Fitting a Minibinder to a Putative 3-Methyladenine DNA Glycosylase

The surface covered by the binder, on a putative 3-methyladenine DNA glycosylase, ran from a loop and the adjoining helices across a strand and its neighbouring turn. It mixed aromatic and charged side chains with exposed backbone. The binder was a helical protein of 91 residues. All structures and changes in binding described here were computed, and none was measured.

Target sequence: MRLARELLGGTLVRVTPDGHRLSGRVVEVEAYDCPRDPACTAGRFHAARSAEMAIAPGHWLFWFAHGHPLLQVACRQEGVSASVLIRALEPLEGAGKMLDYRPVTRQRDLTSGPAKLVYALGLDPMQISHRPVNSPELHLLAPETPLADDEVTVTARVGIREGRNLPWRFLIRGNGWVSPAQPSMELAAP

Starting binder sequence: MESKNYSEEELEKIVEEFVKELIKFSENADEEEVSKLIRKFLEKMKEKGVNKEQLKVIMMYMRQFLTKDEENVDLYYVFLIEIRKVMRELQ

Each mutant was compared with the parent sequence, meaning the best design up to that point. Edits always refer to binder residues.

The first mutant, Glu27→His/Glu70→Asp/Tyr77→Val, was predicted to bind more weakly. Tyr77, on the binder's fourth helix, had lain against the target's Ala48, Glu52, Met53, Trp63 and Phe64 and hydrogen-bonded to the backbone of Phe62. The short valine lost that bond and no longer reached Met53 or Phe64. Binder positions 27 and 70 had only grazed the target, so the missing ring was the likeliest cause.

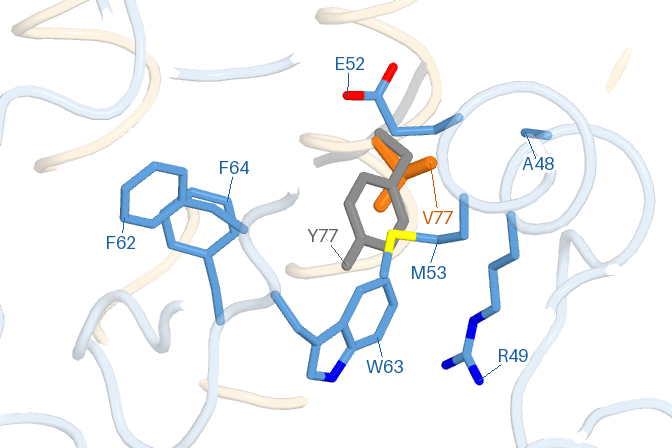
Tyr77→Val, with the old side chain in gray, the new one in orange and target residues, including Met53, Trp63 and Phe64, in blue. Dashes in these pictures mark polar contacts in a single prediction; a bond that most other predictions lack is treated as absent in the text.

Glu27→Lys/Arg63→Met/Glu70→Pro left predicted binding about the same. Arg63, on the binder's third helix, had rested against the target's Phe64 and Pro69 and hydrogen-bonded to the backbone of Gly67. Methionine gave up the bond but lay along Phe64, Gly67, His68 and Pro69, suggesting that a long, flexible side chain could compensate through packing. The other edits lay at the margin, and the parent sequence was retained.

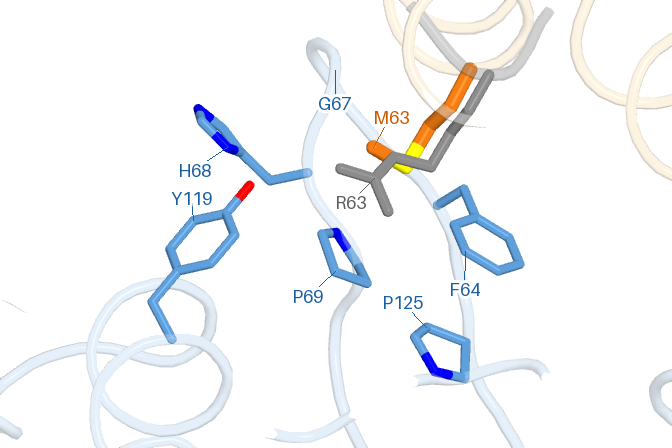
Arg63→Met beside the target's Phe64, Gly67, His68 and Pro69.

Weaker binding was predicted for Asp30→Glu/Arg63→Leu/Ile83→Leu. Leucine at binder position 63 touched the target's Phe64, Gly67 and His68 but kept neither the hydrogen bond nor the contact with Pro69, perhaps because it reached less far than arginine or methionine. The binder's Thr67 also lost its contact with Phe64. Glu30 remained peripheral, and a closer fit of Leu83 against the target's Met126 did not rescue the mutant.

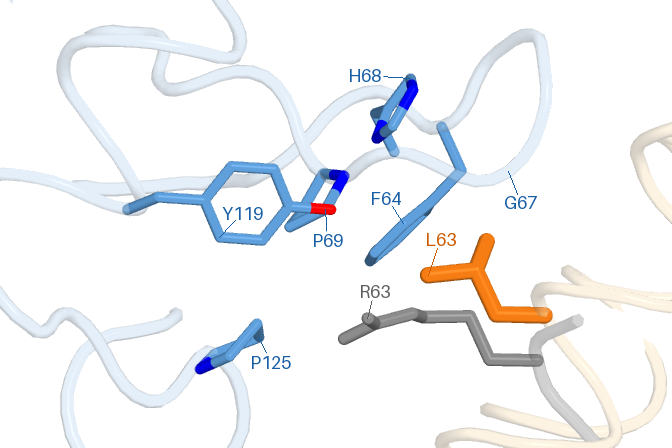
Arg63→Leu with the target's Phe64, Gly67, His68 and Pro69.

The mutant Glu31→Val/Glu70→Ile/Leu75→Met was also predicted to bind more weakly. From the binder's second helix, Glu31 had touched the target's Phe45 and Ala47 and hydrogen-bonded to the backbone of Ala47 and Ala48. Valine, with no polar tip, kept only Phe45. Ile70 gained contact with the target's Trp63, and Met75 met Phe45 as leucine had. The shorter reach at position 31 plausibly outweighed that gain.

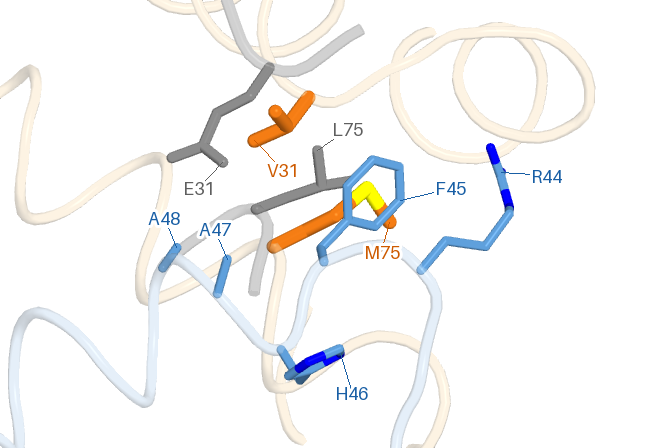
Glu31→Val and Leu75→Met around the target's Phe45, Ala47 and Ala48.

For Tyr77→Phe/Val78→Arg/Arg84→Gln, all on the fourth helix, the prediction was weaker binding. Phenylalanine preserved the ring's packing, though without a hydroxyl it could not bond to the target's Phe62. Arg78 lost the contact that valine had made with the target's Phe45, and neutral Gln84 stayed against Met126 but lost the salt bridge to Glu52. Any of these losses could have contributed.

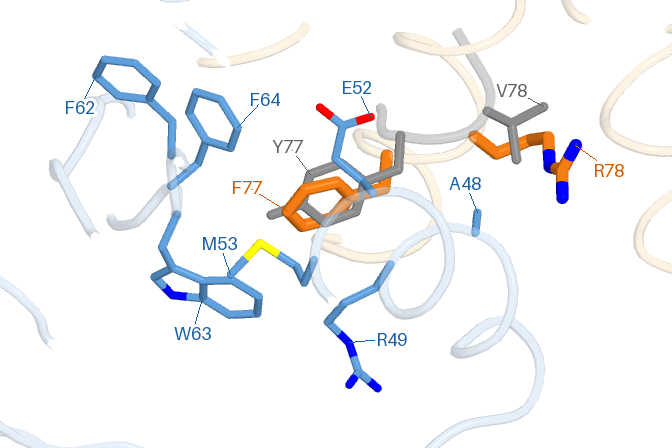
Tyr77→Phe and Val78→Arg among the target's Ala48, Glu52, Phe62, Trp63 and Phe64.

Glu31→Asp/Leu80→Asn/Arg84→Asp was predicted to bind far more weakly. The complex could not be modelled reliably, so only the old contacts offered clues. The binder's Leu80 had leaned on the target's Glu52, and Arg84 had paired with its charge. An aspartate near that glutamate would be expected to repel it, while Asp31 may have been too short for the backbone bonds that Glu31 had made.

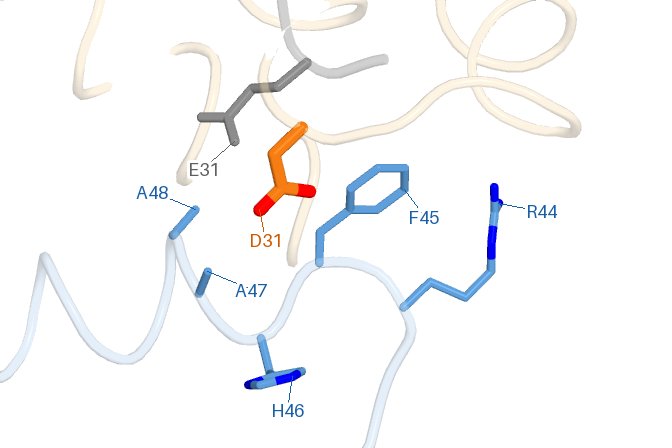
Glu31→Asp near the target's stretch from Arg44 to Ala48.

With Glu27→Gln/Val34→Leu/Ile83→Thr, the binder was predicted to bind more weakly. Leu34, on the second helix, touched the target's Phe45 as valine had, Gln27 still skimmed Arg44, and Thr83 lost a faint contact with Met126. The binder's Asp74 shifted from the target's Gly43 and Arg44 toward His46. The larger leucine might have disturbed the fit around Phe45, but the contacts gave no clear explanation.

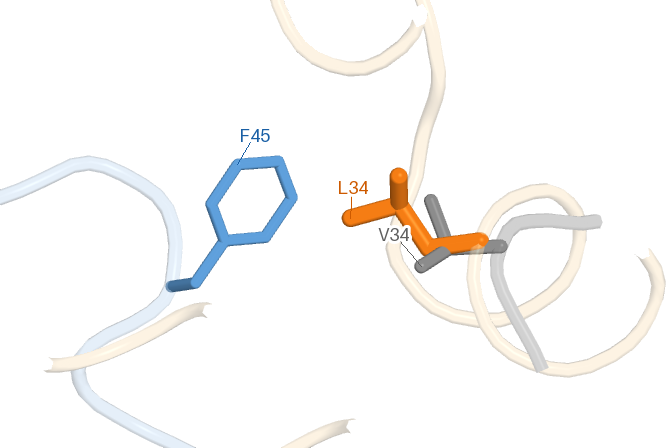
Val34→Leu next to the target's Phe45.

Asp30→Thr/Met60→Phe/Met87→Leu was predicted to bind more tightly, and it became the parent sequence. The contacts did not explain the gain. Binder position 30, in a loop, brushed the target's Phe45 both before and after, position 87 likewise brushed Met126, and position 60 made no lasting contact in either form. The edits may have steadied the binder's own fold, but none could be credited individually.

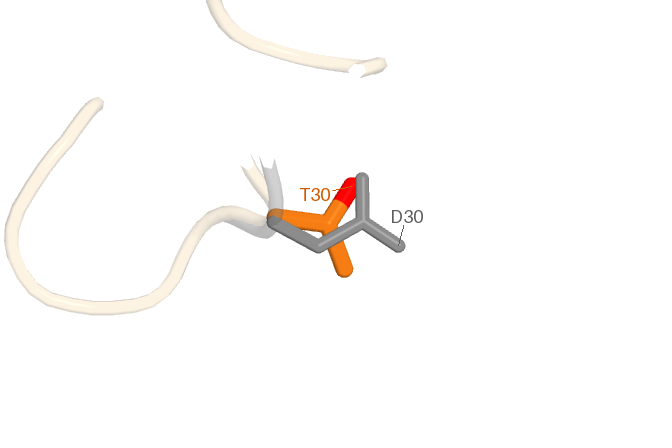
Asp30→Thr, with no target residue near enough to be drawn.

Ser26→Ala/Met59→Ala/Tyr77→Ala was predicted to bind much more weakly. Ala26, on the first helix, could not repeat serine's hydrogen bond to the target's Arg44, and Ala59, on the third, fell short of Met126. Ala77 kept only the target's Ala48 from the broad patch that tyrosine had covered. This agreed with the earlier valine at position 77, although here several parts of the interface were stripped at once.

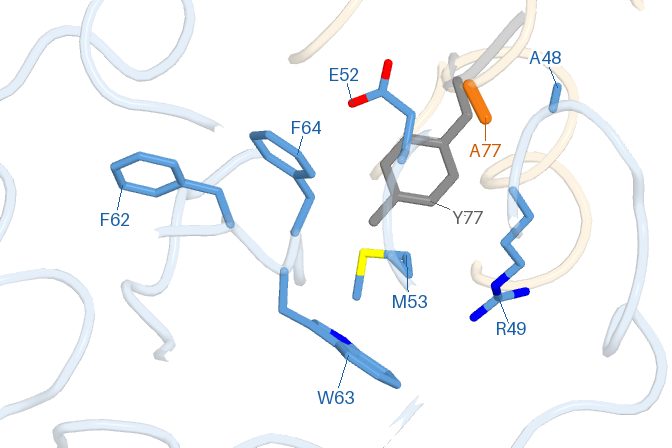
Tyr77→Ala facing the target's Ala48, Glu52, Met53, Trp63 and Phe64.

Far weaker binding was predicted for Thr30→Ser/Arg63→Val/Arg84→Leu. No trustworthy arrangement of the complex emerged, leaving the new contacts unknown. Binder position 30 had been marginal, but Arg63 had bonded to the target's Gly67 backbone and Arg84 to Glu52. Neither valine nor leucine can make such side-chain bonds, so the binder had probably lost its grip at both places.

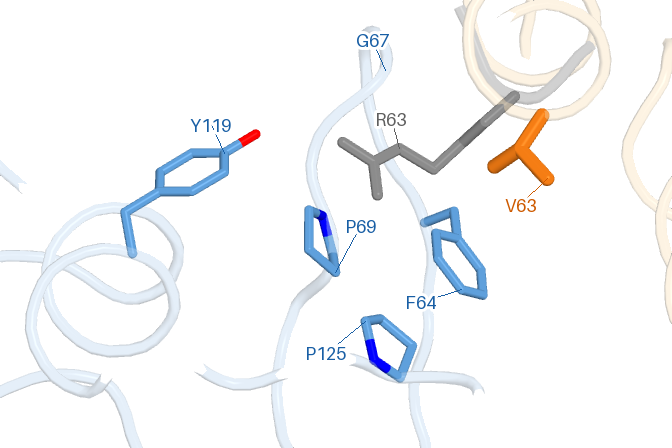
Arg63→Val, laid onto the parent sequence's pose, near the target's Phe64, Gly67 and Pro69.

Val73→Trp/Leu75→Val/Leu87→Phe was predicted to bind far more weakly as well. Along the fourth helix, Trp73 still met the target's Trp63, Val75 still met Phe45, and Phe87 settled more fully against Met126. The binder's Tyr77, however, lost contact with the target's Phe64. The added bulk may have displaced the helix, though the contacts hardly accounted for so large a drop.

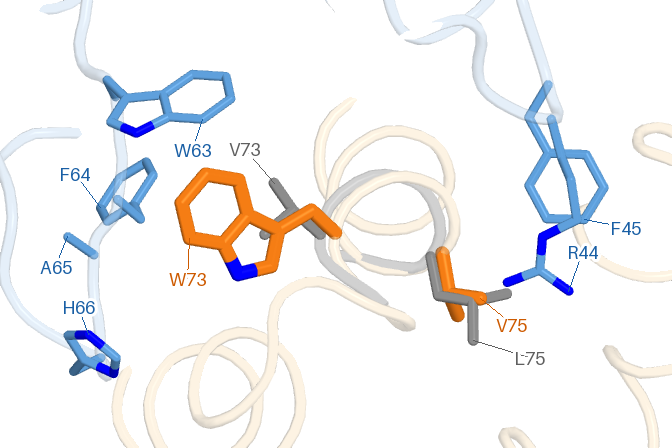
Val73→Trp and Leu75→Val with the target's Phe45, Trp63 and Phe64.

The mutant Glu31→Tyr/Tyr77→Phe/Ile81→Val was predicted to bind more tightly and replaced the parent sequence. Tyr31 traded glutamate's hydrogen bonds to the target backbone for packing against Phe45 and Ala48. Phe77 covered the same patch as tyrosine without the bond to the target's Phe62, and Val81 kept the contact with Ala48. The binder's Ala29 gained a backbone bond to the target's Arg44 and Gln64 gained packing against Gly67, while Ser26 and Asp74 gave up some hydrogen bonds.

Since Phe77 had also appeared in a mutant predicted to bind more weakly, its value was uncertain. Aromatic packing by Tyr31 was a plausible source of the gain, but no mutant tested it alone.

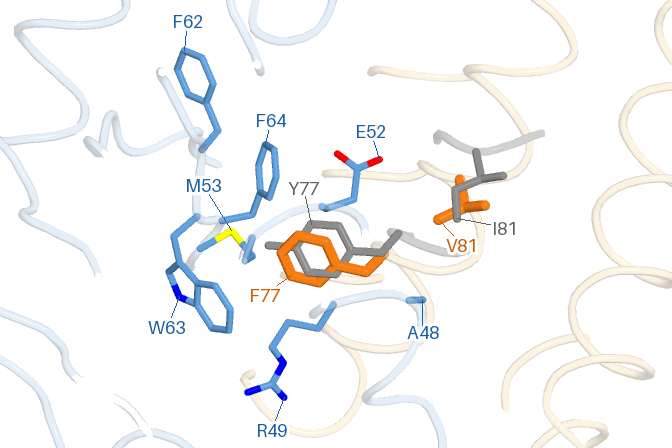
Tyr77→Phe and Ile81→Val against the target's Ala48, Glu52, Met53, Trp63 and Phe64.

For Gln64→Ile/Lys68→Tyr/Arg84→Glu, predicted binding was much weaker. Glu84 lost both the target's Glu52 and Met126, as might be expected when a salt bridge is replaced by like charges, and the binder's Val78 and Leu80 lost their contacts too. On the third helix, Ile64 touched the target's Gly67 but could not hydrogen-bond to it as glutamine had. Tyr68 retained the bond to the target's His66, which came from the binder's backbone.

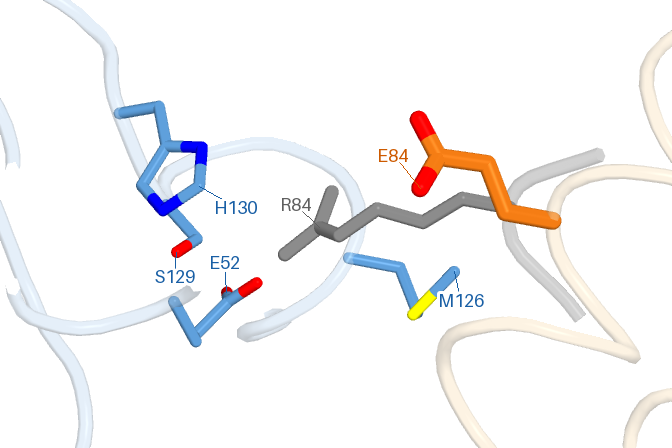
Arg84→Glu with the target's Glu52, Met126, Ser129 and His130.

Tyr31→Thr/Gln64→Asp/Phe77→Trp was predicted to bind far more weakly. Trp77 touched the same target residues as phenylalanine, while the smaller Thr31 kept Phe45 but lost Ala48. Asp64 no longer held the target's Gly67, and the binder's Arg63 and Lys68 lost their bonds to Gly67 and His66. Release of this turn was a likely cause, although strain from the larger ring could not be excluded.

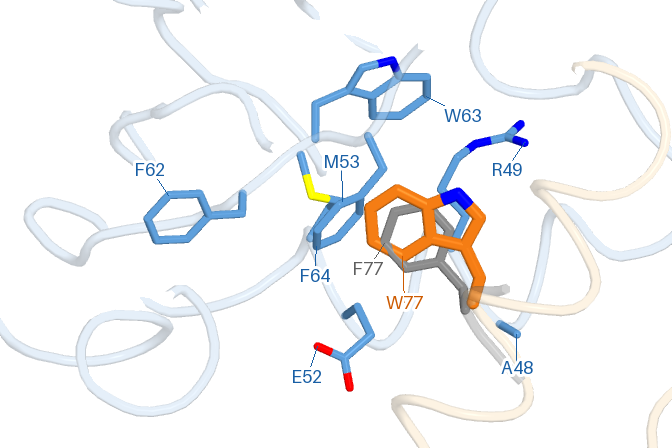
Phe77→Trp among the target's Ala48, Arg49, Glu52, Met53, Trp63 and Phe64.

A large drop in predicted binding accompanied Glu27→Leu/Arg63→Pro/Tyr76→Asp. Pro63 kept only the target's Phe64, and proline, which lacks a backbone NH, may also have distorted the third helix. Asp76 scarcely reached Phe64, against which tyrosine had rested, and Leu27 remained peripheral. The binder's Phe77 lost Phe64 too, while Gln64 and Lys68 lost their bonds to the target's turn.

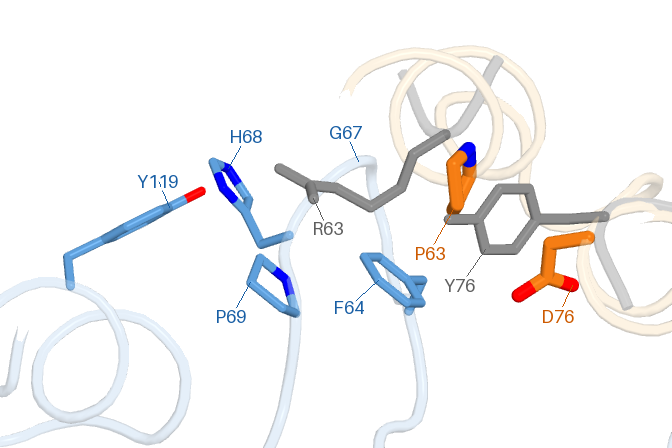
Arg63→Pro and Tyr76→Asp around the target's Phe64, Gly67 and Pro69.

The best design overall carried Asp30→Thr/Glu31→Tyr/Met60→Phe/Tyr77→Phe/Ile81→Val/Met87→Leu. It was predicted to bind far more tightly than the starting binder, and its interface was modelled with confidence.

Final binder sequence: MESKNYSEEELEKIVEEFVKELIKFSENATYEEVSKLIRKFLEKMKEKGVNKEQLKVIMFYMRQFLTKDEENVDLYFVFLVEIRKVLRELQ

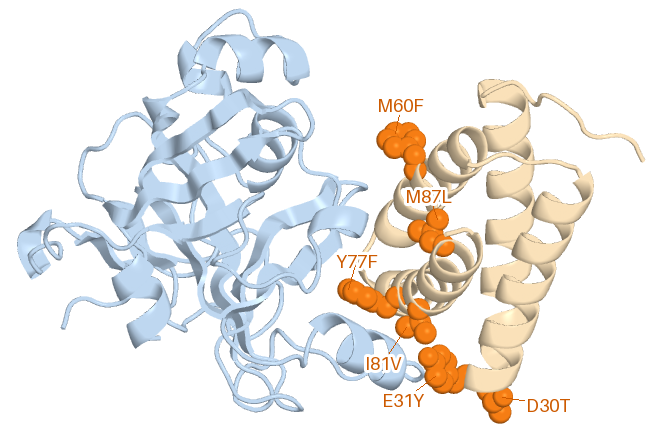
The final complex, with the target in pale blue, the binder in pale orange and side chains that differ from the start as orange spheres.

Because edits always came in groups, the lessons for single positions remained inferences. The predictions favored a phenylalanine or tyrosine ring at binder position 77, spread over the target's Ala48, Glu52, Met53, Trp63 and Phe64, with Tyr76 also covering Phe64. Around the target's Phe45 and Ala48, they favored nonpolar packing from Val34, Leu75, Val78 and Val81, together with a far-reaching side chain at position 31, which was tyrosine in the best design.

At the edges, the favored binders paired Arg84 with the target's Glu52 and Asp74 with Arg49, and placed Met59 against Met126. They held the target's turn at His66 and Gly67 through Gln64, Thr67, the backbone of Lys68 and a long side chain at position 63, where arginine was retained and methionine tolerated. The predictions argued against small residues at binder positions 31 and 77, branched residues or proline at 63, added bulk at 73, aspartate at 64 or 76, and any replacement of Arg84 that was tried, especially a negative charge facing the target's Glu52.